The target was the bacterial esterase YbdB.

Target sequence: MTETDKPALLRHLNDLSRQTMLEWMGIEFIDVGEDFLLAKMPVRPQVHQPYGLLHGGASVALGESVGSTLSNHVLTDSGLMAVGTDITAHHLRPVFTGTVYCRAVLRRKGTSVHYTEMEVTDEKGRLVCAMSMGNMVVARKQAT

Starting minibinder sequence: HLTLEELVEAISQLVEENNFAGGEALVAMVEDLAEEAKDDPELREEYEPMFQHILKRPQEMSAAQQQQ

Modelled complex:
């Protein structure tokens, strides 16, 4: 991917997030490459758990959003799409304010299955949540 | 002004009094952070506002309920 393609791609990915859970959570895609996708999300009351820390489920929603977006992005113009099948998470460090970053890396692009790893980090780059997910690759449904 | 260790104790007591789901895991996490910061002044300064934020959240809920 060239420098001229990246800004248009990021605008497209963020446009797809409008009027969805991603927009409500404040998820913004900020960098993309051949096998990775980076997003950020503000840690604010919408994503807090009852004690006022970043909800572990919000970390998982962020991770699944970034991981599935990457898994589908690499299938652009193939007639295929990726459907999430599983996600596993380990919550490692609390955060209560500021911004978190989620980086997804596609580790295996199989013909039938994608395997992706995602890490949520705080503003100091410390690991907040470590995740992995699978996506099943299927044919994109034709209009009927 | 409470130390991190005093804040952990206050958080533990608040969790026990309110029986919030996931409270034991929260107490374990803040205990680990306080131990990590034991001899690290920069970490102690970083973690203090987080622990105070945790401690205030149930109090803010109680105050809001009394206004009804």
């Amino acid at each position: 991917m060239t420098e001229t393609d990246k800004p248009a791609l990021l605008r497209h990915l963020n446009d797809l997030s409008r009027q969805t859970m991603l927009e409500w959570m404040g998820i913004e895609f900020i960098d993309v490459g051949e096998d990775f996708l980076l997003a950020k999300m503000p840690v604010r009351p919408q994503v807090h758990q009852p004690y006022g820390l970043l909800h572990g489920g919000a970390s998982v929603a962020l991770g699944e959003s970034v991981g599935s977006t990457l898994s589908n992005h690499v299938l652009t113009d193939s007639g295929l799409m990726a459907v999430g099948t599983d996600i596993t998470a380990h919550h490692l460090r609390p955060v209560f304010t500021g911004t978190v970053y989620c980086r997804a890396v596609l580790r295996r692009k199989g013909t039938s299955v994608h395997y992706t790893e995602m890490e949520v980090t705080d503003e100091k780059g410390r690991l907040v949540c470590a995740m992995s997910m699978g996506n099943m690759v299927v044919a994109r449904k034709q209009a009927t | 002004h409470l130390t991190l260790e005093e804040l952990v104790e206050a958080i533990s007591q608040l969790v026990e009094e309110n029986n919030f789901a996931g409270g034991e895991a929260l107490v374990a996490m803040v205990e680990d952070l306080a131990e990590e910061a034991k001899d690290d002044p920069e970490l102690r300064e970083e973690y203090e506002p987080m622990f105070q934020h945790i401690l205030k959240r149930p109090q803010e809920m109680s105050a809001a309920q009394q206004q009804q």

All structures and changes in binding described here were computed, and none was measured.

The first candidate carried the binder edits p.Ala21Lys, p.Glu46Ser and p.Pro49Asp. Loop residue Ala21 had grazed target Tyr51, while in helix 3 Glu46 had formed salt bridges with target Lys124 and Arg126, and Pro49 had brushed target Phe96. In the presence of these edits, predicted binding appeared diminished. No reliable bound arrangement emerged. Serine cannot form salt bridges, a plausible cost, although the edits were not separated.

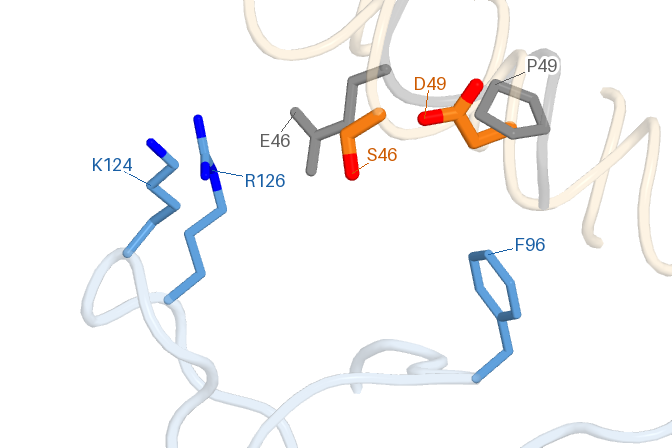
The edits p.Glu46Ser and p.Pro49Asp are shown with target Phe96, Lys124 and Arg126, with old side chains in gray, new ones in orange and target residues in blue. Throughout, dashed lines are the polar contacts of just the one model drawn; the text goes by what most predictions agree on, which may be fewer bonds.

The next candidate combined p.Ala21Pro and p.Pro49Glu, replacing the same light contacts with target Tyr51 and Phe96. Predicted binding went up, and this became the parent sequence, the basis for further edits. Pro21 still only grazed Tyr51, but Glu49 lay against Phe96. Its longer side chain may have reached the ring better, while proline may have been better placed stiffening a loop than interrupting a helix.

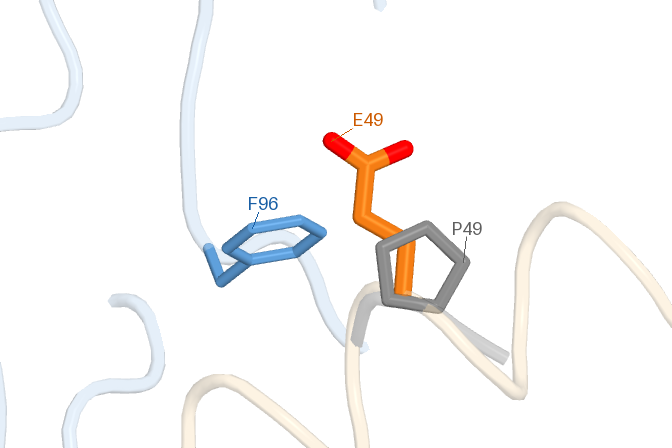
The edit p.Pro49Glu is shown with target Phe96.

Phenylalanine was then introduced through p.Pro21Phe, p.Leu26Phe and p.Met50Phe. Pro21 and, in helix 2, Leu26 had contacted target Tyr51; Met50 in helix 3 had nestled against target Leu53, Pro94 and Phe96. Predicted binding by this variant trailed far behind that of the parent sequence. The complex could not be modelled with confidence. Rigid rings may have crowded sites suited to smaller or more pliable side chains.

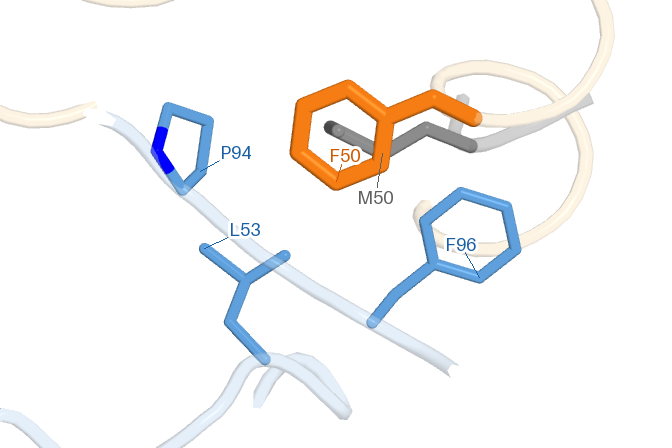
The edit p.Met50Phe is shown with target Leu53, Pro94 and Phe96.

Helix 3 received p.Glu46Lys, p.Glu60Gln and p.Met61Phe. Of the old residues, only Glu46 had steadily engaged the target, through Lys124 and Arg126. With these edits present, the binder's hold was expected to loosen greatly. No dependable placement was found. A positive charge facing two positive target residues was the likeliest cause, though the other edits could have contributed.

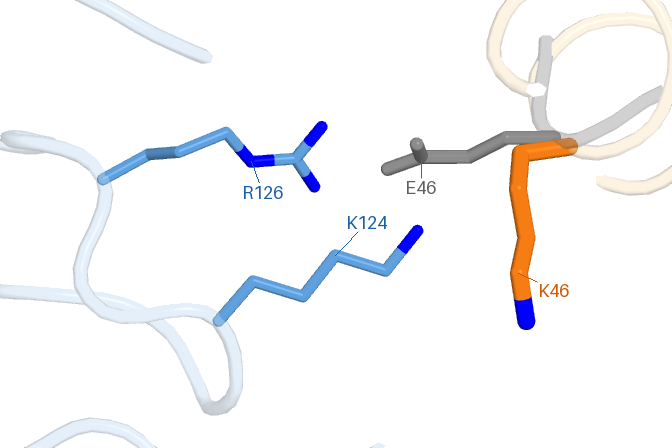
The edit p.Glu46Lys is shown with target Lys124 and Arg126, with the variant laid onto the earlier design's pose.

In helix 2, p.Gly23Leu and p.Leu26Val replaced a glycine whose backbone had hydrogen-bonded to target Tyr51 and a leucine that had rested against it. What the pair did was reduce predicted binding. Leu23 and Pro58 now leaned on Tyr51, but the hydrogen bond and the contact from binder Phe20 disappeared, and Val26 only skimmed target Gln49. Added bulk at one position and shorter reach at the other probably distorted the fit around the tyrosine.

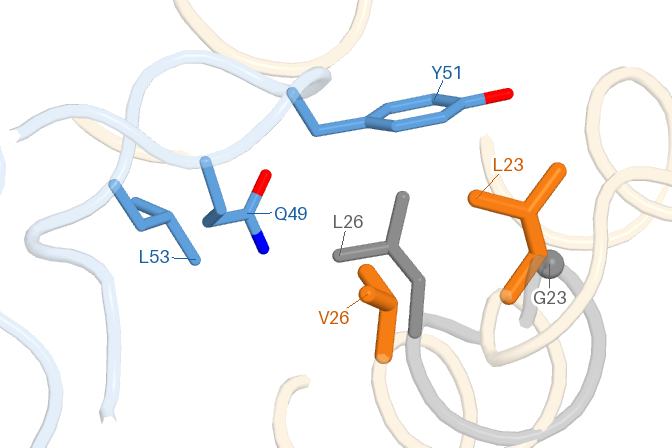
The edits p.Leu26Val and p.Gly23Leu are shown with target Gln49, Tyr51 and Leu53.

The following candidate carried p.His1Ser, p.Phe20Leu and p.Gln59Arg. Loop residue Phe20 had lain against target Tyr51, whereas the other two had no lasting target contact. In their presence, modelled binding appeared enhanced, and all three entered the parent sequence. Leu20 kept the contact, the backbone of Pro21 gained a hydrogen bond to Tyr51, and Ser1 and Arg59 remained uninvolved. The smaller leucine may have let the loop settle more favorably, but it was not tested alone.

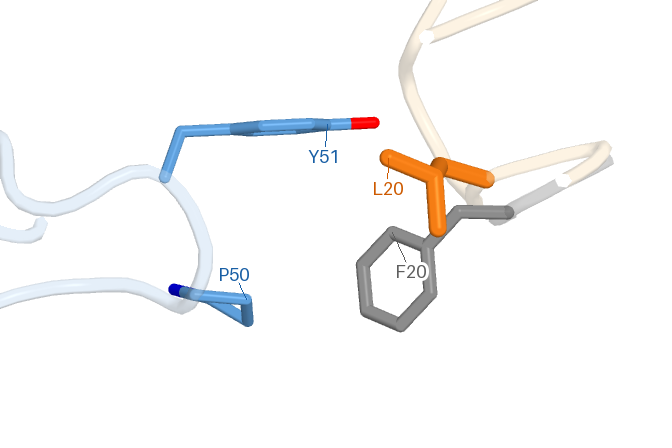
The edit p.Phe20Leu is shown with target Pro50 and Tyr51.

Next came p.Val30Leu in helix 2 and p.Pro58Ala in helix 3, where neither old residue had consistently touched the target. Predicted binding went up sharply, and both edits were carried forward. Leu30 made no steady contact and Ala58 only brushed target Tyr51, yet binder Ile54 now met Tyr51, and Met61 met both it and target Pro50. Removing a proline may have regularized helix 3 and brought these residues into place, while Leu30 may have improved internal packing.

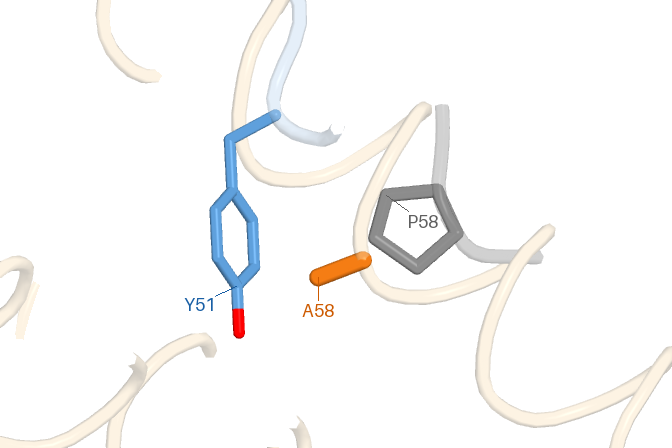
The edit p.Pro58Ala is shown with target Tyr51.

The edits p.Ser12Ala in helix 1, and p.Glu48Arg and p.Gln65Val in helix 3, replaced residues without stable target contacts. Predicted binding by this variant resembled that of the parent sequence, which was retained. The new residues were equally uninvolved. Binder Glu49 lost its contact with target Phe96, suggesting that this contact was dispensable here.

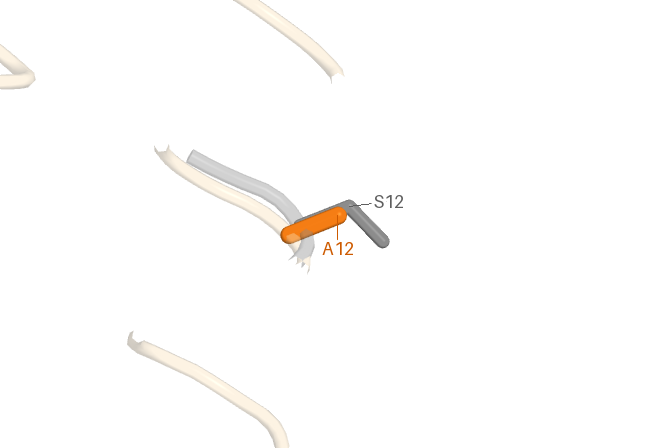
The edit p.Ser12Ala is shown, with no target residue close enough to be drawn.

Another candidate paired p.Tyr47Ala with p.Met61Pro in helix 3. Tyr47 had hydrogen-bonded to target Arg93, and Met61 had covered target Pro50 and Tyr51. With both edits present, the hold on the target was predicted to loosen markedly. Neither replacement kept its contacts; binder Leu33 also left target Pro94, and Arg57 lost a hydrogen bond to the backbone of target Pro50. New contacts from Glu42 to target Lys124 and from Arg57 to target Gly52 apparently did not compensate. Alanine offers no side-chain hydrogen bond, and proline probably disturbed the helix.

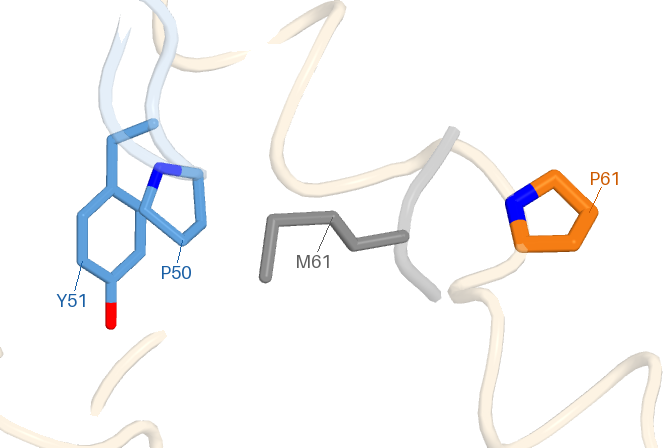
The edit p.Met61Pro is shown with target Pro50 and Tyr51.

The edits p.Glu46Phe and p.Arg57Ala replaced the partner of target Lys124 and Arg126, and the arginine that had bonded to target Pro50 and flanked Tyr51. Their effect was to reduce computed binding greatly. Phe46 settled on target Phe96, Ala57 still touched Tyr51, and binder Glu42 paired with Lys124. These contacts were apparently poor substitutes for the original salt bridges and hydrogen bond.

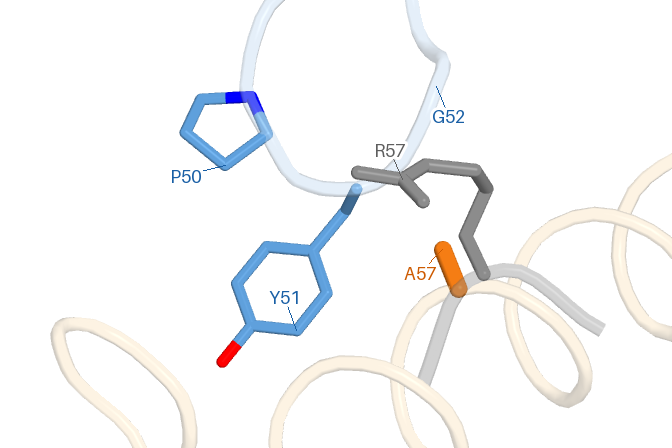
The edit p.Arg57Ala is shown with target Pro50, Tyr51 and Gly52.

Helix 2 then received p.Leu26Ile and p.Glu31Arg. Leu26 had pressed against target Tyr51, while Glu31 had no regular partner on the target. In their presence, predicted binding appeared essentially unaffected, and neither was adopted. Ile26 maintained the contact, the backbone of binder Gly23 bonded to Tyr51, and Arg31 stayed uninvolved. An equally large aliphatic side chain seemed to serve about as well.

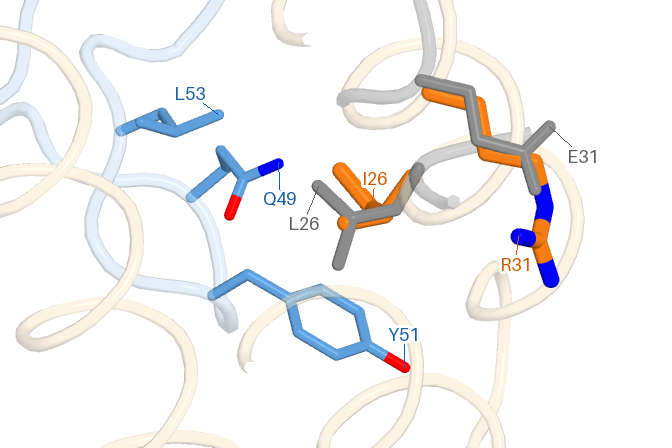
The edits p.Leu26Ile and p.Glu31Arg are shown with target Gln49, Tyr51 and Leu53.

The edit p.Leu26Ile, again beside target Tyr51, was also combined with p.Asn19Lys, at a loop position lacking steady target contact. Predicted binding stayed about level, so the parent sequence stood. Ile26 and Gly23 behaved as before, Lys19 found no partner, and binder Met29 gained contact with target Leu53. Additional contacts thus did not necessarily bring a predicted advantage.

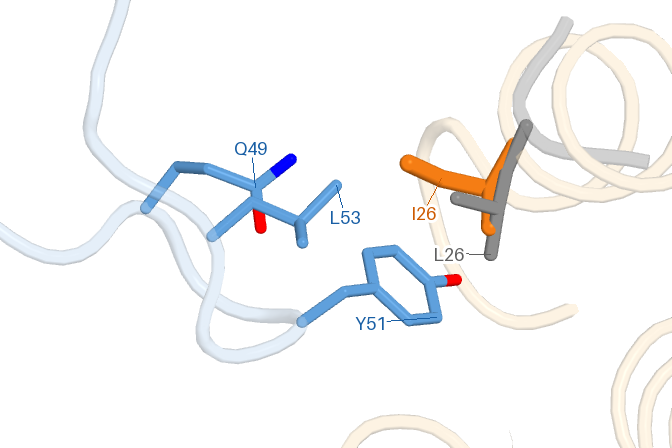
The edit p.Leu26Ile is shown with target Gln49, Tyr51 and Leu53.

A further candidate carried p.Leu26Ala and p.Tyr47Phe, altering the contact with target Tyr51 and the hydrogen bond to target Arg93, respectively. Its modelled binding trailed that of the parent sequence. Ala26 still met Tyr51 and Gly23 bonded to it, but binder Leu20 withdrew, and Met29 shifted from target Pro94 to Leu53. Phe47, lacking the hydroxyl, lost Arg93, and binder Glu46 lay near the similarly charged target Asp122. Either the missing hydroxyl or the reduced bulk at position 26 could have been responsible.

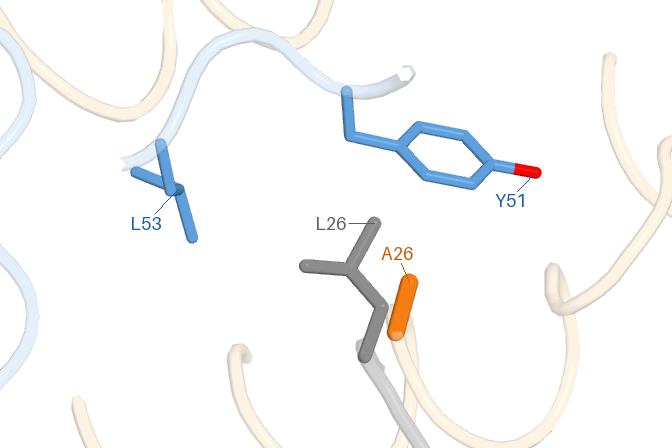
The edit p.Leu26Ala is shown with target Tyr51 and Leu53.

In helix 3, p.Ile54Val and p.Ala58Val replaced an isoleucine that had spanned target Tyr51 and Leu53 and an alanine that had grazed Tyr51. With both present, the binder's hold was expected to stay about the same, and they were not kept. Val54 retained only Leu53, while Val58 lay more fully against Tyr51. Bulk gained one helical turn along may have offset the bulk removed.

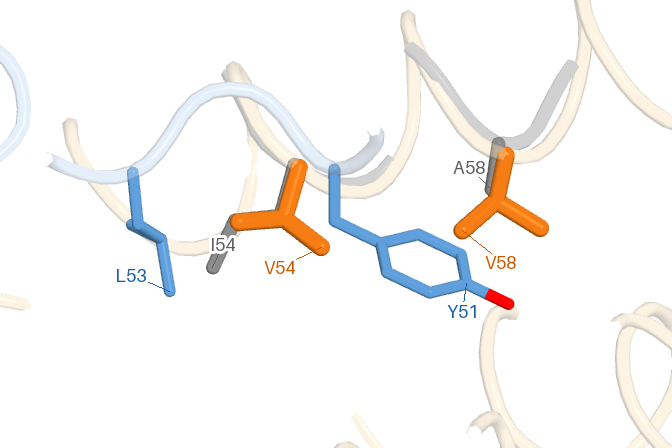
The edits p.Ile54Val and p.Ala58Val are shown with target Tyr51 and Leu53.

The edits p.Val15Ile, p.Ala25Gly and p.Glu45Ala fell one in each helix. Val15 had lightly touched target Tyr51, and the others had no persistent target contact. Together they left predicted binding much as it was, and the parent sequence was unchanged. Ile15 and Ala58 both rested against Tyr51, while Gly25 and Ala45 stayed uninvolved. Any benefit may have been small, or cancelled by glycine's poor helix-forming tendency.

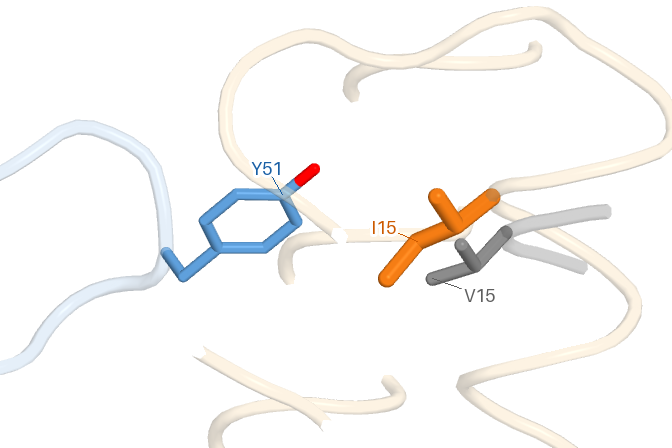
The edit p.Val15Ile is shown with target Tyr51.

The edits p.Leu33Met and p.Ala58Phe replaced a helix 2 residue lying on target Pro94 and the alanine at the edge of target Tyr51. In their presence, predicted binding appeared greatly diminished. Met33 kept its contact and Phe58 met Tyr51, but binder Ile54 lost the tyrosine. Since Val54 had lost it too without an overall penalty, that alone was an insufficient explanation. The large ring may have wedged the surfaces apart, although a cost from Met33 was not excluded.

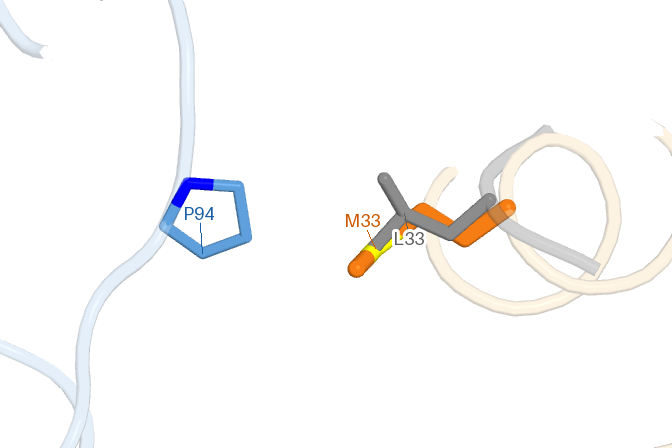
The edit p.Leu33Met is shown with target Pro94.

The best design was therefore the seventh candidate, carrying p.His1Ser, p.Phe20Leu, p.Ala21Pro, p.Val30Leu, p.Pro49Glu, p.Pro58Ala and p.Gln59Arg. Its interface was modelled with confidence, and its predicted binding far surpassed that of the starting sequence.

Final sequence: SLTLEELVEAISQLVEENNLPGGEALVAMLEDLAEEAKDDPELREEYEEMFQHILKRAREMSAAQQQQ

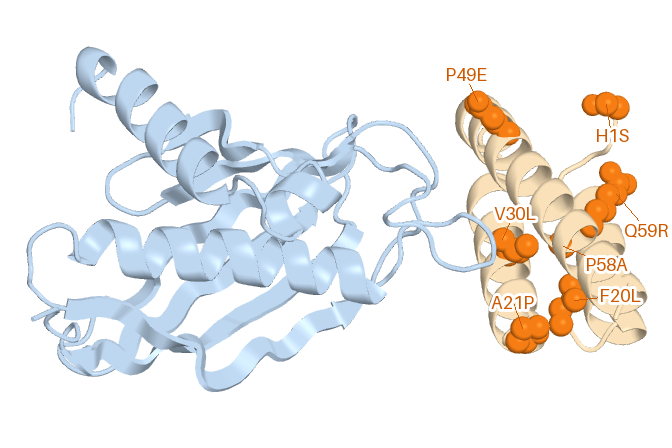
The whole final complex is shown with the target in pale blue, the binder in pale orange and the side chains that differ from the start as orange spheres.

Overall, the predictions favored a binder that surrounded target Tyr51 with moderately sized nonpolar side chains: Leu20, leucine or isoleucine at 26, Ile54 and Met61, supported by a backbone hydrogen bond from Pro21. Binder Met29, Leu33 and Met50 covered target Pro94, with Met50 also reaching Leu53 and Phe96, and His53 lay against target Gly52 and Phe96. The favored polar arrangement placed acidic Glu46 against target Lys124 and Arg126, Glu36 and the hydroxyl of Tyr47 against target Arg93, and His53 and Arg57 against the target backbone at Gly52 and Pro50. Position 58 suited a small residue, either alanine or, alongside Val54, valine. Although every edit was tested in combination, the predictions argued against losing the acid at 46 or the hydrogen-bonding groups at 47 and 57, shortening residue 26, placing proline at 58 or 61, and forcing phenylalanine into the closely fitted positions around target Tyr51 and Pro94.